The target was a protein from Halobacteria that contains an HNH endonuclease signature motif, and the sequence used may be just one domain of it.

Target sequence: MSAEFRRAVFERFEHRCPLSGIEHADLLTVSHILSRADHQQLAEDIENVVLLDWTHHVAFDAGLWTFDESGRIWLNPEFETASESLQRSLTGRHGEKVEELSLVADEHIEQHNAALDWWPPR

Its site combined a helical stretch from E4 to R12, a loop from E44 to E47, and a patch from S102 to D106. The binder was a nanobody, numbered here sequentially along the chain.

Starting design: QVQLQESGGGLVQAGGSLRLSCAAAGRTDDLYAMGWFRQAPGKEREFVGTMLWKTGYAYYADSVKGRFIISRDNAKNTVYLQMNSLKPEDTAVYYCAASTKARSLRKGYDYWGQGTQVTVSS

Folding the sequences together gives this model.
């Protein structure tokens, strides 16, 4: 990943995770919606990425949560946590619109969601 | 609140080059992106490429990637489109567009120029 691309992603997401508000660069990662392994042509597509802290990144990659074209958060119905901090940043926000998530291209998140075994919800 | 003026259009032979300019005036403190669209007769307007203003990061449609280069003069609030290896299918009216908010880079532009004609003869 080029340094120019990484800098542009950080700036686009205001140098923070839109879920947790974490802004320390060592705790943040460029999270690909459609994976680099399966979609090499999208590896540096700025509309195929979100800036996330590592916890929310791993949870997204594991299919524990996603979002839709409007930036609304959806939880895997099997995902539960006793963690109050994770409830505040993620599971307690089910159905909430997070504006920064709508910066991902509609077709990328729609394709990602179609591959989830729990999508569409209900 | 943002006025855009394009220049540099004209007639050029296939394989040739042309450089377009677009100057922004007015309330330019909040510029988020400045970019280019084009419209051929009988077709819908299509995205060509844009520049994220704060970082100078350029983002291109696949059809022009590698042939067109977006650059800027930040002090003049001016974006340029260097069009190389031009083909007859690049013939269109080219529009400058600007946004003052973080949105999709392929759409969501609030300010538009009047357009400049580019004609590529075979």
């Amino acid at each position: 990943m080029s340094a120019e691309f990484r800098r542009a992603v950080f700036e686009r997401f205001e140098h923070r995770c839109p879920l947790s508000g974490i802004e320390h660069a060592d705790l943040l990662t460029v999270s690909h919606i459609l994976s680099r392994a399966d979609h090499q042509q999208l590896a540096e597509d700025i509309e195929n990425v979100v800036l996330l802290d590592w916890t929310h990144h791993v949870a997204f990659d594991a299919g524990l949560w996603t979002f839709d074209e409007s930036g609304r958060i959806w939880l895997n119905p099997e995902f539960e946590t006793a963690s109050e901090s994770l409830q505040r940043s993620l599971t307690g926000r089910h159905g909430e619109k997070v504006e920064e998530l709508s910066l991902v291209a509609d077709e990328h998140i729609e394709q990602h969601n179609a591959a989830l075994d729990w999508w569409p919800p209900r | 609140q943002v006025q855009l003026q394009e220049s540099g259009g004209g007639l050029v032979q296939a394989g040739g080059s042309l450089r377009l300019s677009c100057a922004a005036a007015g309330r330019t403190d909040d510029l988020y992106a400045m970019g280019w669209f084009r419209q051929a007769p009988g077709k819908e307007r299509e995205f060509v490429g844009t520049m994220l203003w704060k970082t100078g990061y350029a983002y291109y449609a696949d059809s022009v990637k590698g042939r067109f280069i977006i650059s800027r003069d930040n002090a003049k609030n001016t974006v340029y489109l260097q069009m190389n290896s031009l083909k007859p299918e690049d013939t269109a009216v080219y529009y400058c567009a600007a946004s003052t908010k973080a949105r999709s880079l392929r759409k969501g532009y609030d300010y538009w120029g009047q357009g400049t004609q580019v004609t590529v003869s075979s």

All structures were modelled, and every effect on binding was a computational judgment of the predicted interface, not a measurement. Each mutant was made from the best design so far and compared with it.

L105K was predicted to leave the nanobody a far poorer binder. In CDR3, the leucine had lain against target R12 while its backbone hydrogen-bonded to target E47. The mutant had no reliable pose, but a lysine here may have brought positive charge too close to the arginine.

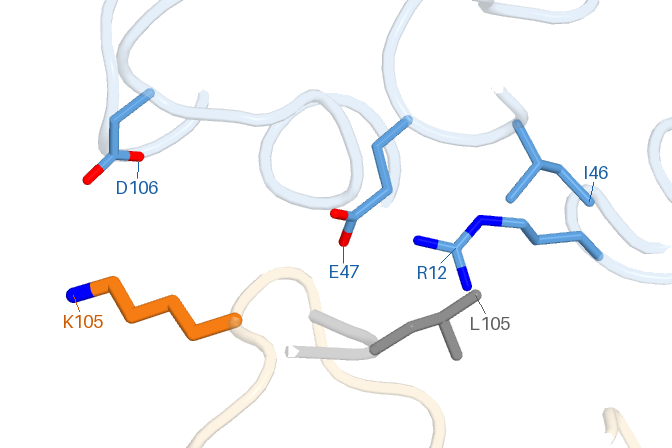
L105K overlaid on the earlier pose near target R12, I46, E47 and D106, with the old side chain gray, the new one orange and target residues blue. The close-ups each come from a single predicted structure, whose polar contacts are dashed; the text counts only contacts that most of the models share.

For L52N+R103Y+L105M, the computed verdict was strongly detrimental. Binder L52 in CDR2 had only grazed target A8 and I46, whereas R103 and L105 in CDR3 had both engaged target R12. The mutant could not be placed with confidence, and no single mutation could be blamed.

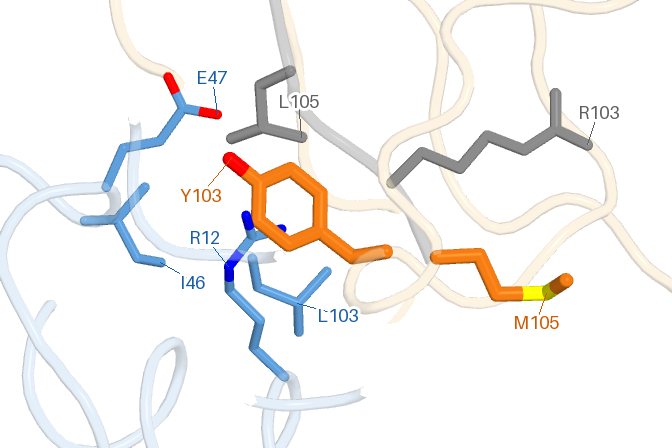
R103Y and L105M overlaid on the earlier pose near target R12, I46, E47 and L103.

With K54G, recognition of the target was expected to deteriorate. This CDR2 lysine had packed against target E11 and formed a salt bridge with it. Glycine, with no side chain to offer, hardly reached the glutamate, which probably explained the loss.

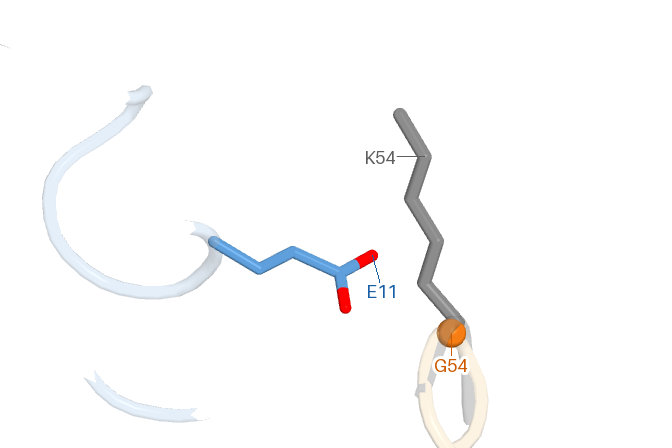
K54G beside target E11.

The G56L+A102P+S104F mutant probably bound much less strongly, according to the model. Binder G56 had made no lasting contact, A102 had brushed target L103, and S104 had hydrogen-bonded to target E47. Phenylalanine lacks serine's hydroxyl, but without a dependable pose its share of the damage was unknown.

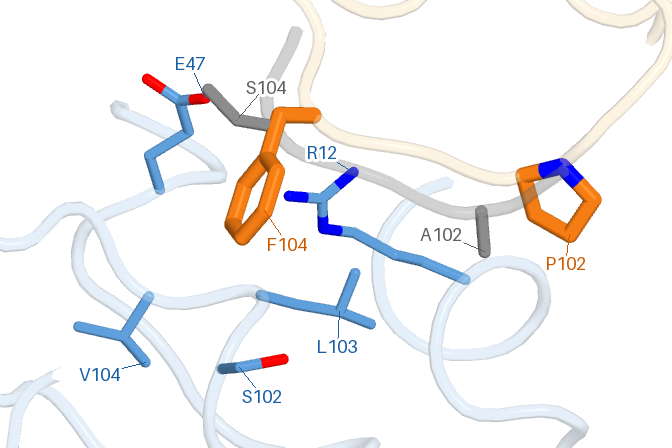
S104F and A102P with target R12, E47, S102, L103 and V104.

When the binder took on Y59E, the predicted result was a large loss of binding. The CDR2 tyrosine had rested on target D45, I46 and E47 and hydrogen-bonded to D45. No convincing pose emerged, plausibly because the mutation removed a broad ring and set a negative charge against an acidic loop.

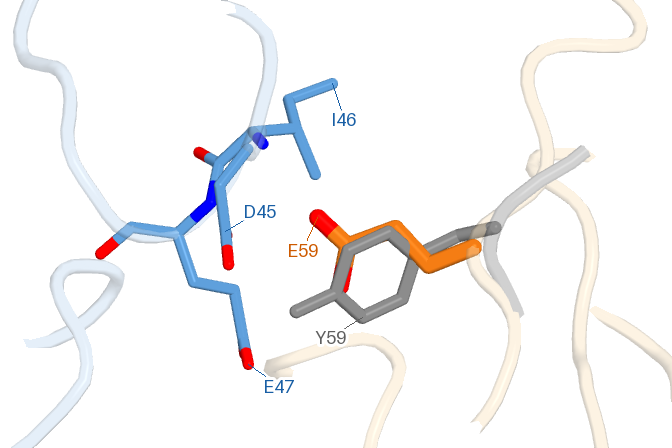
Y59E overlaid on the earlier pose near target D45, I46 and E47.

T55L+A102M+L105Q was predicted to make a poorer binder. Binder L55 extended its packing from target E11 to R12, and M102 reached target E99, E100 and L103. Binder L52 and Y59 also gained contacts. However, Q105 kept only the backbone bond to target E47, binder Y32 lost its hydrogen bond to R12, and K54 let go of E11. The new contacts apparently did not repay the old ones.

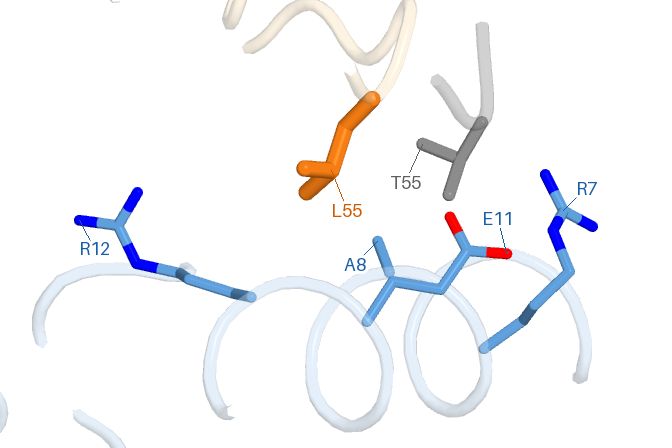
T55L with target R7, A8, E11 and R12.

K107A was judged detrimental to modelled binding. This CDR3 lysine had formed a salt bridge with target D106, and alanine made no stable contact. That suggested a positive charge was useful near this acidic residue.

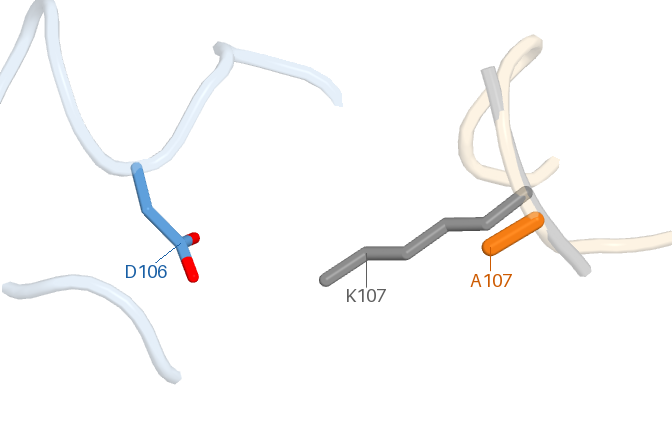
K107A beside target D106.

With A102L+L105D, predicted recognition deteriorated sharply. The mutations enlarged a residue at the edge of target L103 and replaced the leucine that lay on R12. Aspartate might seem a good partner for arginine, but it would also sit near target E47. The pose was too uncertain to test that explanation.

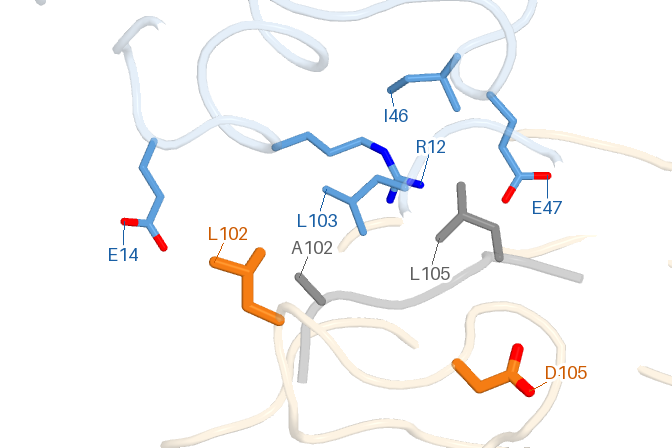
L105D and A102L overlaid on the earlier pose near target R12, E14, I46, E47 and L103.

The T55W+R103D mutant was expected to bind far less strongly. Binder T55 had packed against target E11, and R103 had bonded to target R12 through its backbone. Crowding by tryptophan or the reversal of charge could have been responsible, but the model gave no trustworthy pose. The starting design remained the best so far.

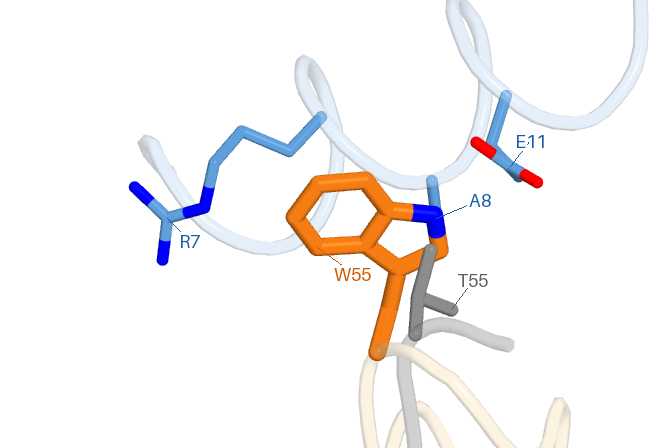
T55W with target R7, A8 and E11.

Taking on W53R brought a predicted improvement in binding. Neither tryptophan nor arginine at this CDR2 position touched the target consistently, but the neighboring residues shifted. Binder T55 moved from target E11 to R7 and A8. Binder Y57 left target E4 and gained a hydrogen bond to the backbone of I46, while K54 kept its packing on E11 but lost the salt bridge. The benefit therefore seemed indirect, perhaps a reseating of the loop. W53R was carried forward.

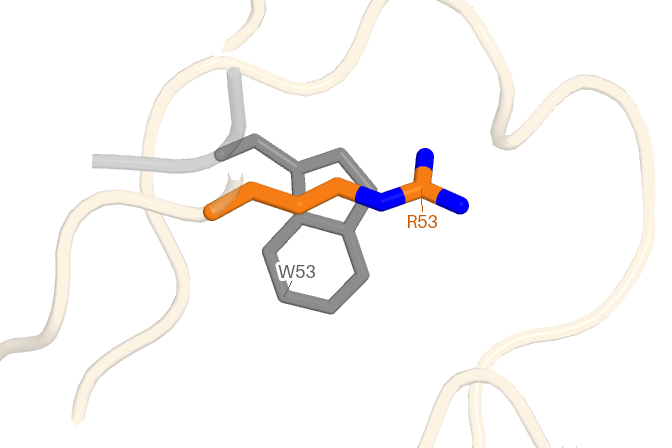
W53R, with no target residue close enough to be drawn.

D30S+S104R+G108D was predicted to leave a much poorer binder than the W53R design. Binder D30 in CDR1 and G108 in CDR3 had made no lasting contact, and S104 by now only skimmed target R12 and E47. The mutant lacked a reliable pose, and these sparse contacts did not explain why.

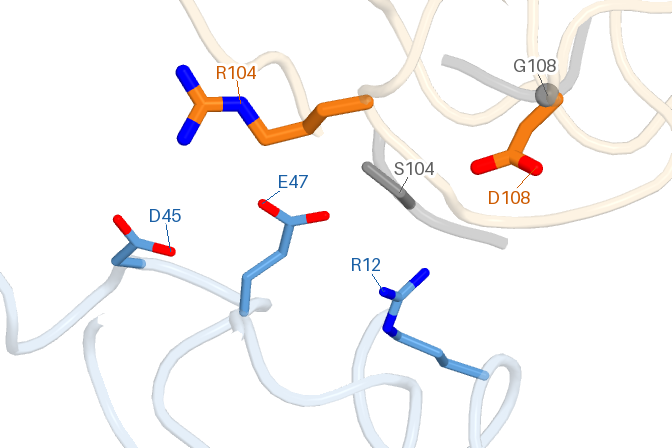
S104R and G108D overlaid on the earlier pose near target R12, D45 and E47.

For K54H+T55V+R106E, the computational verdict was detrimental. Binder H54 still packed on target E11, and V55 on R7 and A8. In CDR3, however, E106 lost the salt bridge that arginine had made with target E107, and binder Y59 stopped packing on D45. Reversing a charge near an acidic surface was the likeliest cause, though it was not tested alone.

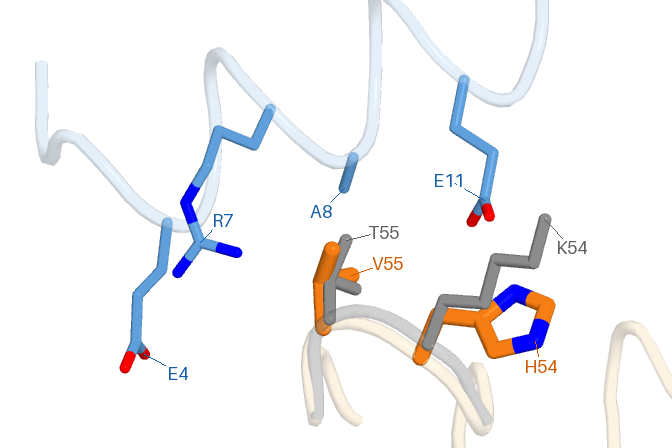
T55V and K54H with target E4, R7, A8 and E11.

With Y32W, recognition was expected to fall off steeply. The CDR1 tyrosine had packed against target E11 and hydrogen-bonded to R12. Tryptophan is also aromatic, but it is larger and has no hydroxyl. The mutant could not be positioned with confidence, suggesting that a ring alone was not enough.

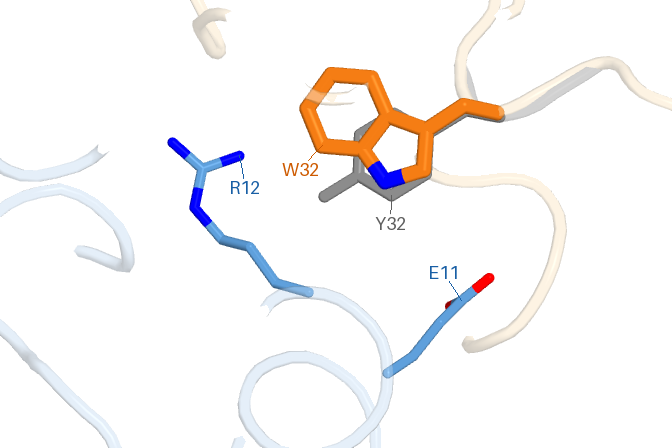
Y32W overlaid on the earlier pose near target E11 and R12.

The A102P+G108D mutant probably bound more strongly, by the model's estimate. Binder P102 packed on target R12 and L103, as alanine had by this stage, and D108 stayed out of steady contact. Binder L105 lost its packing on target I46. These contacts did not account for the gain, although proline restricts the backbone and may have steadied CDR3. Both mutations had appeared in losing combinations, and both now joined W53R in the best design so far.

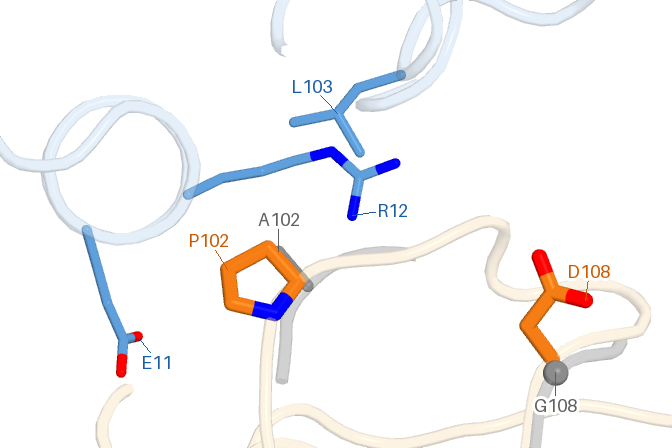
A102P and G108D with target E11, R12 and L103.

When the binder took on T55Y+G56Y, the result was a large predicted loss of binding. In CDR2, Y55 spread across target E4, R7, A8 and E11, and Y56 made a backbone hydrogen bond to E4, which glycine had only grazed. Yet binder Y57 lost its packing on A8. The added bulk may have disturbed the loop's fit against the helix despite the extra contacts.

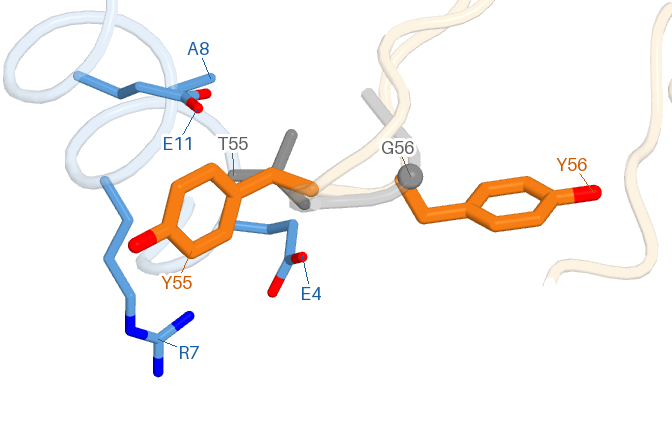
T55Y and G56Y with target E4, R7, A8 and E11.

Y32L+G56A was predicted to make a far poorer binder. Leucine kept neither the tyrosine's packing on target E11 nor its hydrogen bond to R12, and A56 made no lasting contact. Binder T55 picked up E11, but P102 came off R12. Together with Y32W, this pointed to a need for tyrosine, though G56A may have contributed.

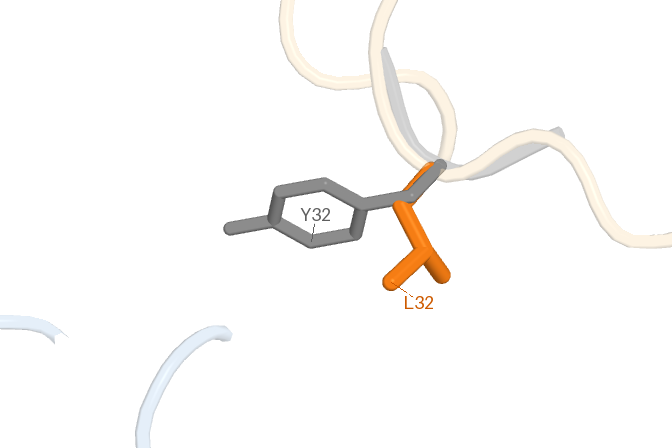
Y32L, with the old binder overlaid on the new pose and no target residue close enough to be drawn.

For D30S+S99Q+S104R, the computed verdict was beneficial. Binder positions 30 and 99 made no steady contact before or after. Where serine had only brushed target E47, binder R104 packed against target E47, L103, V104 and A105 and formed salt bridges with E47 and D106. Binder R106 gave up its own bridges to target E47 and E107.

A long, positive side chain linking two acidic patches was the most plausible source of the gain, though it was not isolated. D30S and S104R had fared badly alongside G108D earlier, and the only differences now were A102P and S99Q, so their effect evidently depended on the rest of CDR3. All three mutations were kept.

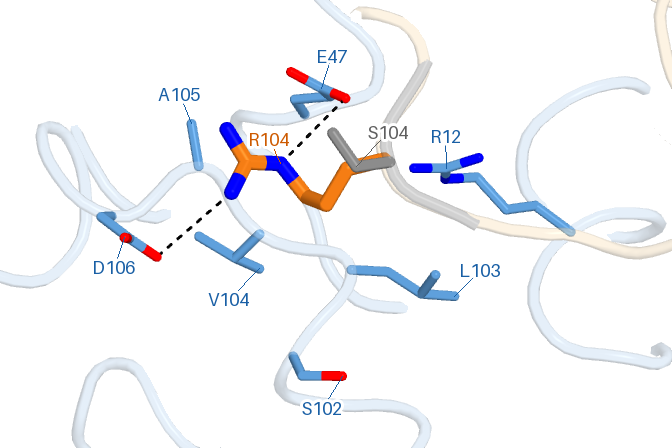
S104R with target R12, E47, S102, L103, V104, A105 and D106.

That mutant was the best design overall. It carried D30S+W53R+S99Q+A102P+S104R+G108D, had a confidently modelled interface, and was predicted to bind far better than the starting design.

Final design: QVQLQESGGGLVQAGGSLRLSCAAAGRTDSLYAMGWFRQAPGKEREFVGTMLRKTGYAYYADSVKGRFIISRDNAKNTVYLQMNSLKPEDTAVYYCAAQTKPRRLRKDYDYWGQGTQVTVSS

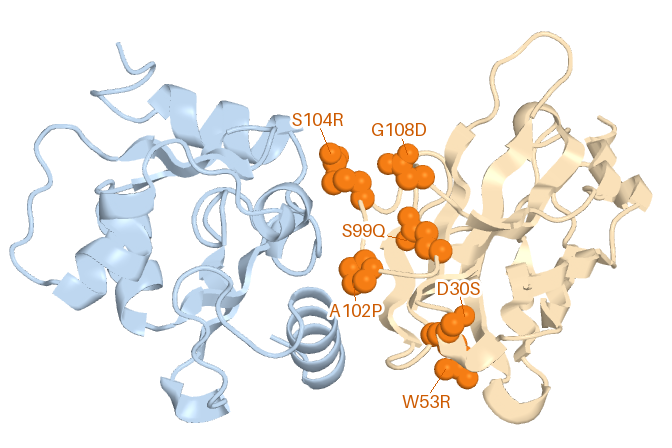
The final complex, with the target pale blue, the binder pale orange and side chains that differ from the start shown as orange spheres.

Along the target's helix, the predictions favored tyrosine at binder position 32 to meet E11 and R12, a side chain such as lysine at 54 to cover E11, and compact residues at 55 and 56. Binder Y57 spanned target F5 and A8 and the backbone of the E44 to I46 loop, while Y59 supplied a ring and a hydrogen bond at the acidic surface of D45 and E47. Arginine at 53 helped without steady contact of its own.

In CDR3, the favored arrangement placed proline at 102 against target R12 and L103, with backbone hydrogen bonds from binder R103 to R12 and from L105 to E47. Arginine at 104 reached target E47 and D106, but was favored only in the design that also had P102 and Q99. The predictions argued against glutamate at binder position 59, lysine at 105, and replacing Y32 or stripping away the lysines at 54 and 107. Less directly, they also disfavored an acid at 106 and bulky residues at 55 and 56.